Researcher: The surface this minibinder covers on its target, a GntR family transcriptional regulator from Chloroflexota, is a patch of helices bordered by loops and a strand.

The target's sequence is: MQIKLDFRSKMPIYVQIIDQIKHLIASGVLEPDVQLPTIREMAADLDVNFTTVARAYRLLDEEGLISTQHGRGTYILPLPVDQTASEFRRDDLERLTRYFLNETARLGYGPEEVAEIVKDTLYLWETEGTPPAEHAD

The starting binder is: SEFKRLMDYLFYLGEAYEKGQLSEEQALKAIEEWERALDGSDLSPDEKEKLRDMAEAFRSQVEKKMRAR

Structure prediction before any mutation:
């Protein structure tokens, strides 16, 4: 399981952990009953304070996405009964989009400028069959 | 709730240690005292396991730093 943290981002590290675990669930990489690392193992792997991981795991637990049971450790739960896989994937994409839009706003771009560039780059994706490379030139 | 109080105190200790307000020896002693409070609590086995996982992570970070000295 690969989690990539951006320590320069204004997004708190524990939120980044939550979002990336949700992405892995949405993409099907983390299926129900898959074991997660312990808080100790995850904090060591990411080189972050244990409170950061503990907070992320608690919030995922409160959402019903993971569970910790005595003698079993921490593992992925099936999606909540009132949510489909399609809805979960849509929510995941929306979070990525909200993050992107807030970053462009922080850098001083307006919604009209952003919309125009997004439209152009989406058109390239449609015509080429794959997203444009992050570093085109 | 008792779960929240124990969790919040453990988080407080972790942050105090990160800020250099506790030595490694002080942090380990505080964890031991906290673990005794956890053991004496009426929390369920699952709730205790969640809190013990947090405390184990904290202890591991303190011990790692002690070994690096």
């Amino acid at each position: 399981m690969q989690i990539k943290l951006d320590f320069r981002s204004k997004m708190p590290i524990y939120v980044q952990i939550i979002d990336q675990i949700k992405h892995l669930i949405a993409s099907g990489v983390l299926e129900p009953d898959v074991q997660l690392p312990t808080i100790r193992e995850m904090a060591a792997d990411l080189d972050v304070n244990f409170t950061t991981v503990a907070r992320a795991y608690r919030l995922l637990d409160e959402e019903g996405l993971i569970s910790t049971q005595h003698g079993r450790g921490t593992y992925i739960l099936p999606l909540p009964v009132d949510q489909t896989a399609s809805e979960f994937r849509r929510d995941d994409l929306e979070r990525l989009t909200r993050y992107f839009l807030n970053e462009t706003a922080r850098l001083g771009y307006g919604p009209e400028e952003v919309a125009e560039i997004v439209k152009d780059t989406l058109y390239l994706w449609e015509t080429e069959g794959t997203p444009p490379a992050e570093h085109a030139d | 709730s008792e779960f929240k109080r124990l969790m919040d105190y453990l988080f407080y200790l972790g942050e105090a240690y990160e800020k250099g307000q506790l030595s490694e020896e002080q942090a380990l002693k505080a964890i031991e005292e906290w673990e005794r409070a956890l053991d004496g609590s009426d929390l369920s086995p699952d709730e205790k396991e969640k809190l013990r996982d947090m405390a184990e992570a904290f202890r591991s970070q303190v011990e790692k730093k002690m070994r690096a000295r």

How do they meet?

Modeller: The binder's first and third helices lie around the target's F50, with the third reaching across to the target's R40 and T68. Every structure and binding outcome here is a computational estimate, and none has been measured.

Researcher: What does the first round's replacement, M7Y in helix 1, do?

Modeller: Predicted binding is stronger, making this the baseline. Methionine rests against the target's R58, whereas tyrosine, with its hydroxyl, hydrogen-bonds to the backbone of target A54. The binder also shifts: its E15 gains a salt bridge to target R55 and its E18 a hydrogen bond to target T51, while helix 3 loses contacts with target H70 and D61. The benefit may come from this whole rearrangement.

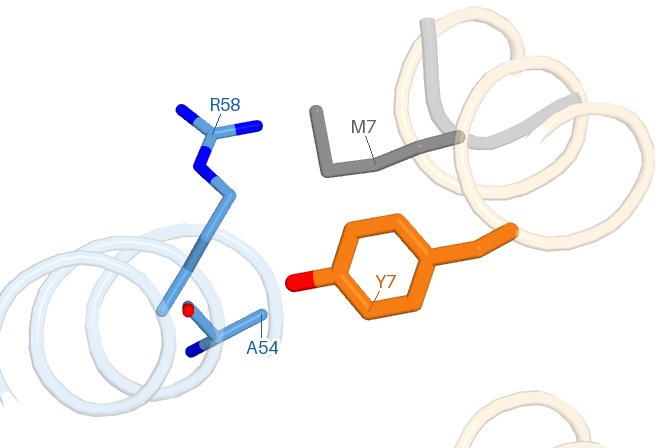
M7Y beside target A54 and R58, with the old side chain gray, the new one orange and target residues blue. Here and below, any dashes link polar atoms that lie close in one sampled model; the text counts only contacts that most of the models share.

Researcher: And Q61H, in helix 3?

Modeller: Predicted affinity falls sharply. Glutamine hydrogen-bonds to the target's N49 and the backbone of its F50; with histidine, the binder has no reliable placement. A rigid ring probably cannot reproduce the flexible amide's bonding geometry.

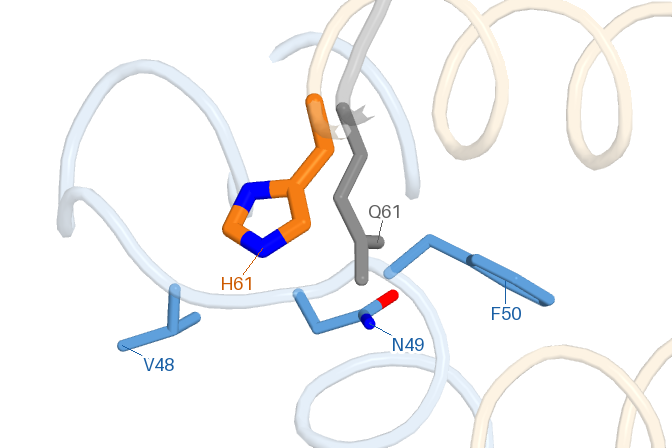
Q61H with target V48, N49 and F50.

Researcher: What about K64R, a turn further along?

Modeller: Predicted binding is essentially unchanged, so lysine stays. Its salt bridge to target D47 disappears and arginine finds no lasting partner, while binder D8 pairs with target R58. Either that compensates or the original bridge matters little.

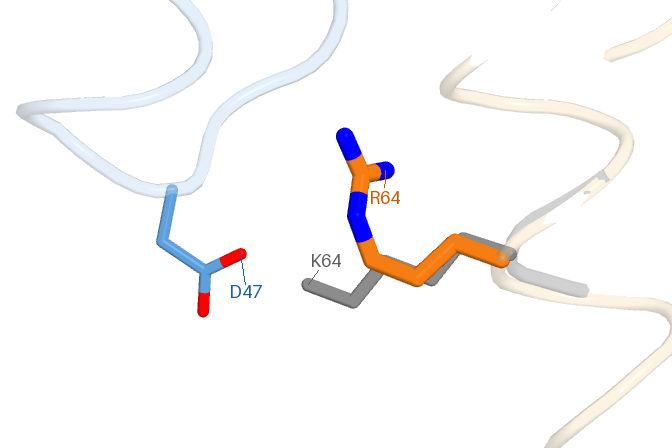
K64R with target D47.

Researcher: How does F58A, also in helix 3, fare?

Modeller: It is predicted to bind far more weakly. The binder's phenylalanine lies against target F50, and the alanine variant cannot be placed with confidence. A methyl group presumably leaves too much of that aromatic ring uncovered.

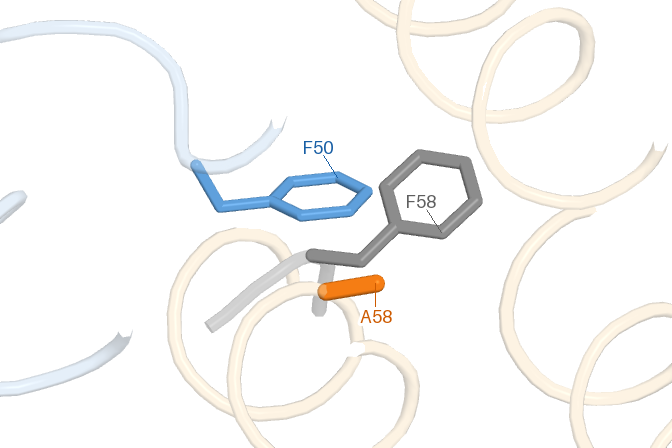
F58A with target F50.

Researcher: Suppose helix 3 takes K50E+M54V+E56D+K64Q.

Modeller: Predicted affinity holds about level, and the baseline stands. Binder E50 still touches target T68, but loses lysine's backbone hydrogen bond and sits near the like-charged target D61. Valine preserves methionine's contact with target F50. The salt bridges to target R40 and D47 go, suggesting they are dispensable, though new contacts, such as binder A57 with target I39, may offset the losses.

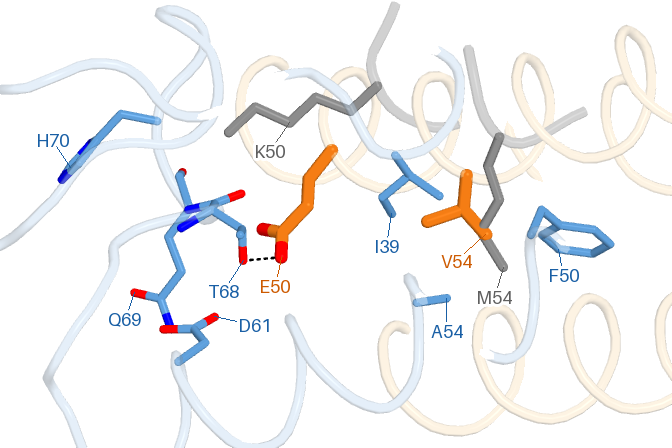
K50E+M54V among target residues including F50, D61 and T68.

Researcher: What happens with G14F+E18D+K50M+F58I, spread over both helices?

Modeller: Predicted binding is greatly reduced, and no dependable pose emerges. In the baseline, binder G14 grazes target F50 and T51, so phenylalanine might not fit. The other replacements alter side chains that meet target N49, T51, T68 and F50, so none can be singled out.

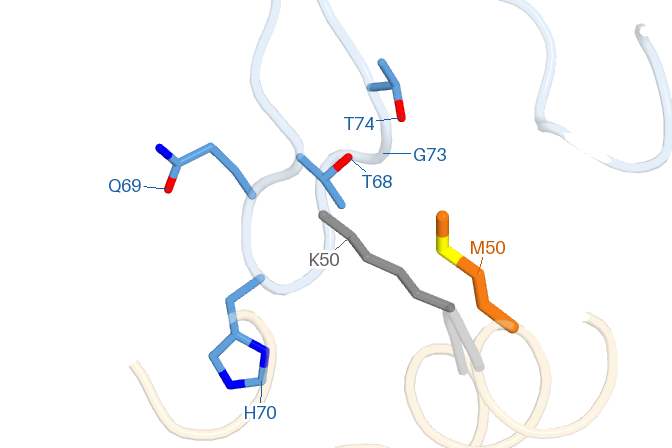
K50M near target T68, Q69 and H70.

Researcher: And D8L+E18M+K50E+K64R?

Modeller: That set is predicted to weaken binding greatly. Binder M18 touches target N49 but lacks glutamate's hydrogen bonds to it and to target T51. Binder position 50 moves from target T68 to G71, and the binder's L8 and R64 have no stable partners. Since K64R is tolerated alone and K50E in another combination, the lost bonds at 18 are a plausible cause, though not an isolated one.

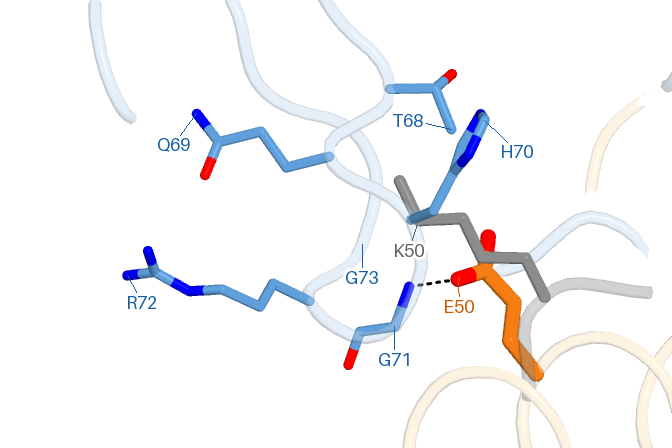
K50E beside the target stretch from T68 to G73.

Researcher: What does L10F do in helix 1?

Modeller: Predicted binding is much weaker. Leucine only brushes target F50, phenylalanine makes fuller contact, and binder D8 gains a salt bridge to target R58. These contacts don't explain the drop; perhaps the larger ring disturbs how the binder's helices fit together.

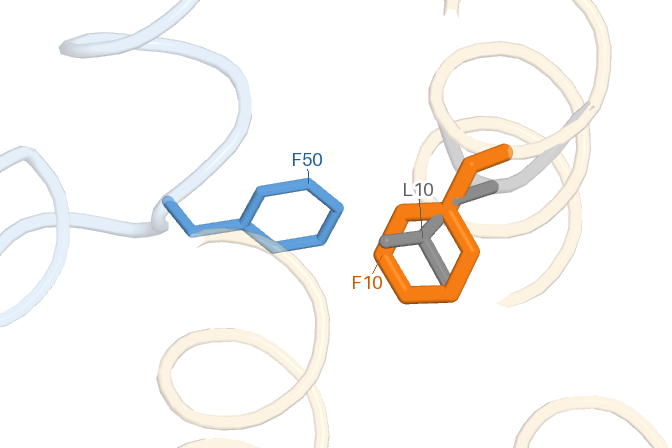
L10F with target F50.

Researcher: Returning to binder position 7, what about Y7N?

Modeller: Predicted affinity falls steeply. Asparagine loses tyrosine's hydrogen bond to target A54 and scarcely reaches target R58, while binder E18 lets go of target T51. A short polar side chain apparently cannot seat helix 1 as the long aromatic one does.

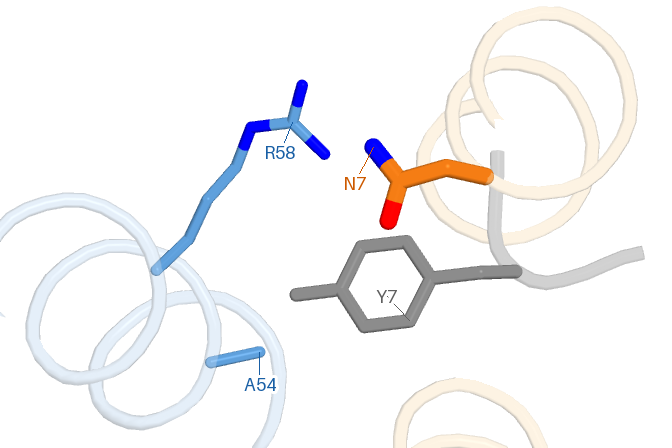
Y7N with target A54 and R58.

Researcher: And K50H on its own?

Modeller: Predicted binding is about the same, so it is not kept. Lysine lies against target T68 and bonds to its backbone, whereas histidine only skims target T68 and G71. Lysine's contacts seem to add little, although a new bridge from binder D8 to target R58 could mask a cost.

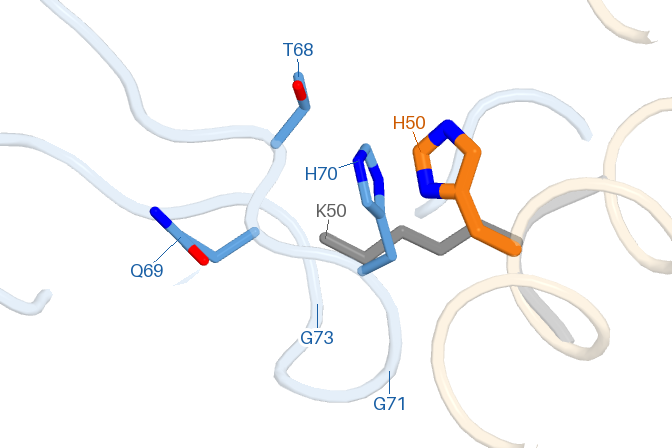
K50H near target T68, H70 and G71.

Researcher: How about Y7K+E15Y+E18D+E56D?

Modeller: The variant is predicted to bind much more weakly, and its placement is uncertain. The original residues hydrogen-bond to target A54, N49 and T51 and form salt bridges with target R55 and R40. Losing the binder's Y7 is a reasonable suspect given Y7N, but any of these replacements could contribute.

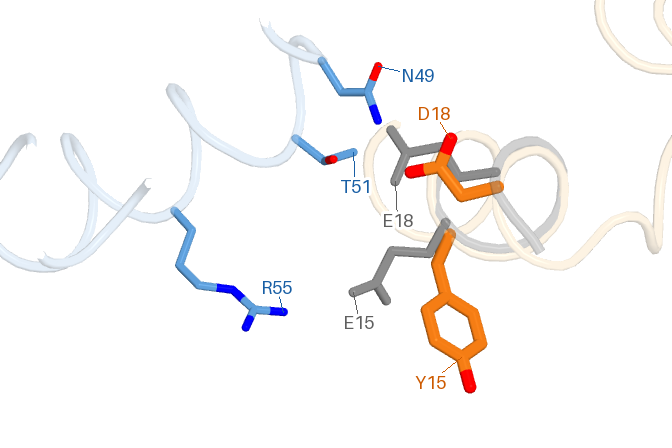
E15Y+E18D laid onto the earlier design's pose, with target N49, T51 and R55.

Researcher: What comes of A57V, in helix 3?

Modeller: Predicted binding is severely reduced. Alanine nestles against target R40 and F50, and with valine no convincing complex forms. The helix probably approaches too closely here to admit a branched side chain.

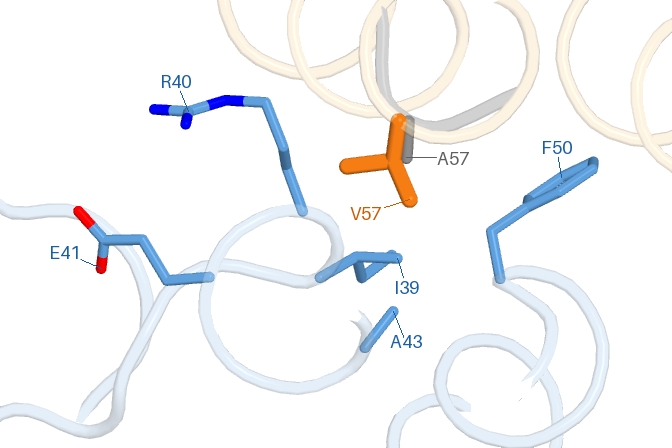
A57V laid onto the earlier design's pose, near target I39, R40 and F50.

Researcher: And K50F?

Modeller: Predicted affinity rises, and this becomes the baseline, with Y7 retained. Phenylalanine gives up the backbone hydrogen bond to target T68 but still rests on that residue and also reaches target I39, as binder M54 now does. A large nonpolar ring likely suits that isoleucine better than lysine or the smaller, more polar histidine.

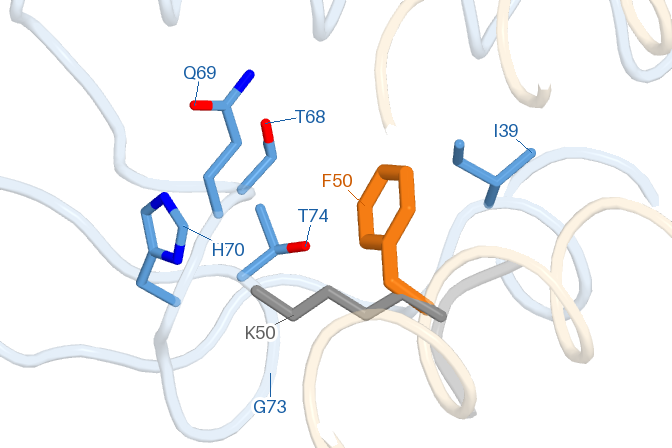
K50F among target residues including I39 and T68.

Researcher: What does E18N do on that baseline?

Modeller: It leaves predicted binding practically unchanged, so glutamate stays. Asparagine keeps the contact with target N49 and the hydrogen bond to target T51, which binder E15 now engages too. Hydrogen bonding appears to matter more here than charge.

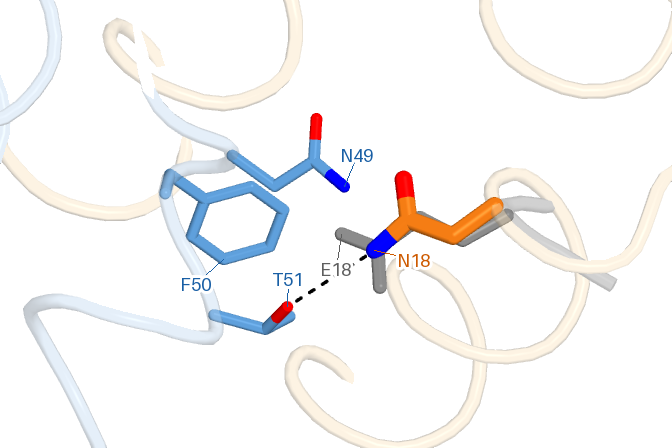
E18N with target N49, F50 and T51.

Researcher: What about F3W+Y7N+D46G+D53T?

Modeller: Predicted binding is far weaker, with no trustworthy pose. The binder's F3 and D46 have little contact to lose, but its D53 hydrogen-bonds to target T38 and holds target R40 through both backbone and charge. Threonine may not manage that, yet Y7N is already damaging alone, so the cost of D53T is unknown.

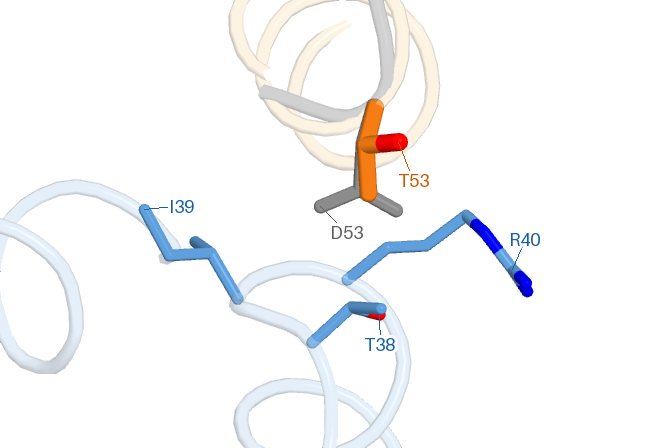
D53T laid onto the earlier design's pose, with target T38, I39 and R40.

Researcher: And a round of F11M+E18N+D46G+E49D?

Modeller: Predicted binding is improved, and all four enter the baseline. Binder E49 has no steady partner, but the shorter D49 hydrogen-bonds to target H70 and the backbone of target G71. Binder M11 keeps phenylalanine's contacts with target T51 and R55, though not A54. Binder N18 still bonds to target T51, and G46, like the aspartate it replaces, hardly meets the target. The new hold on the loop may outweigh the hydrogen bonds lost from binder Y7 to target A54 and binder D53 to target T38, but no single replacement can take the credit.

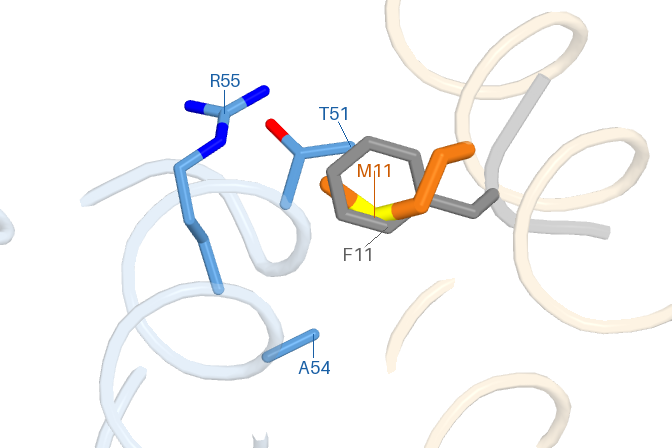
F11M with target T51, A54 and R55.

Researcher: How does L10F+N18D+A57I+Q61M compare?

Modeller: Predicted affinity falls a long way, and the binder finds no well-defined position. Isoleucine adds bulk where alanine fits against target I39, R40 and F50, and methionine cannot make glutamine's hydrogen bonds to target N49 and F50. Aspartate restores a charge beside target T51, and L10F is harmful alone, so several causes are possible.

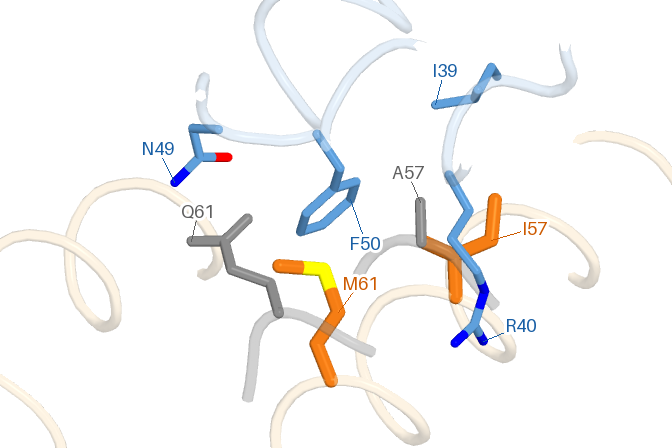
A57I+Q61M with target I39, R40, N49 and F50.

Researcher: Which design comes out best overall?

Modeller: The one carrying M7Y+F11M+E18N+D46G+E49D+K50F. It is predicted to bind far more tightly than the starting binder, with a confidently modelled interface.

Its sequence is: SEFKRLYDYLMYLGEAYNKGQLSEEQALKAIEEWERALDGSDLSPGEKDFLRDMAEAFRSQVEKKMRAR

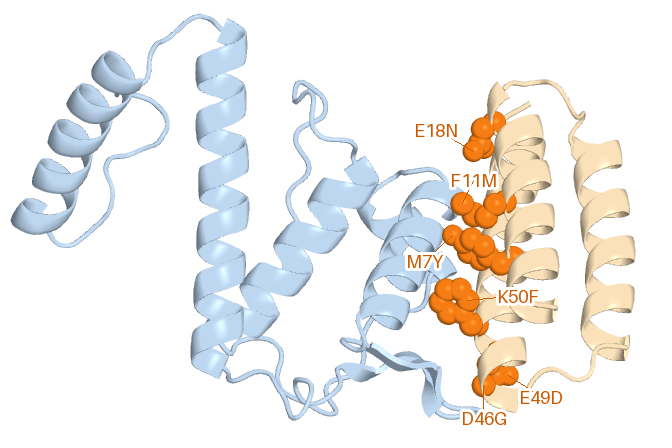
The whole final complex, with the target pale blue, the binder pale orange and side chains that differ from the start as orange spheres.

Researcher: So what does this target want from a binder?

Modeller: The predictions favor a close fit around the target's F50, supplied by a small alanine at binder position 57, an aromatic ring at 58 and a hydrogen-bonding glutamine at 61. Earlier in helix 3, they favor phenylalanine at binder position 50, which ends up against target I39, Y57, R58 and T68. Aspartates at binder positions 49 and 53 bond to the target's backbone, although their separate worth is untested.

In helix 1, they favor tyrosine at 7 and appear to prefer glutamate or asparagine at 18 to bond with target T51, while binder E15 pairs with target R55. The salt bridges from binder positions 56 and 64 look negotiable. The changes they advise against in the binder are added bulk at 10 or 57, a much smaller side chain at 7 or 58, and giving up the amide at 61.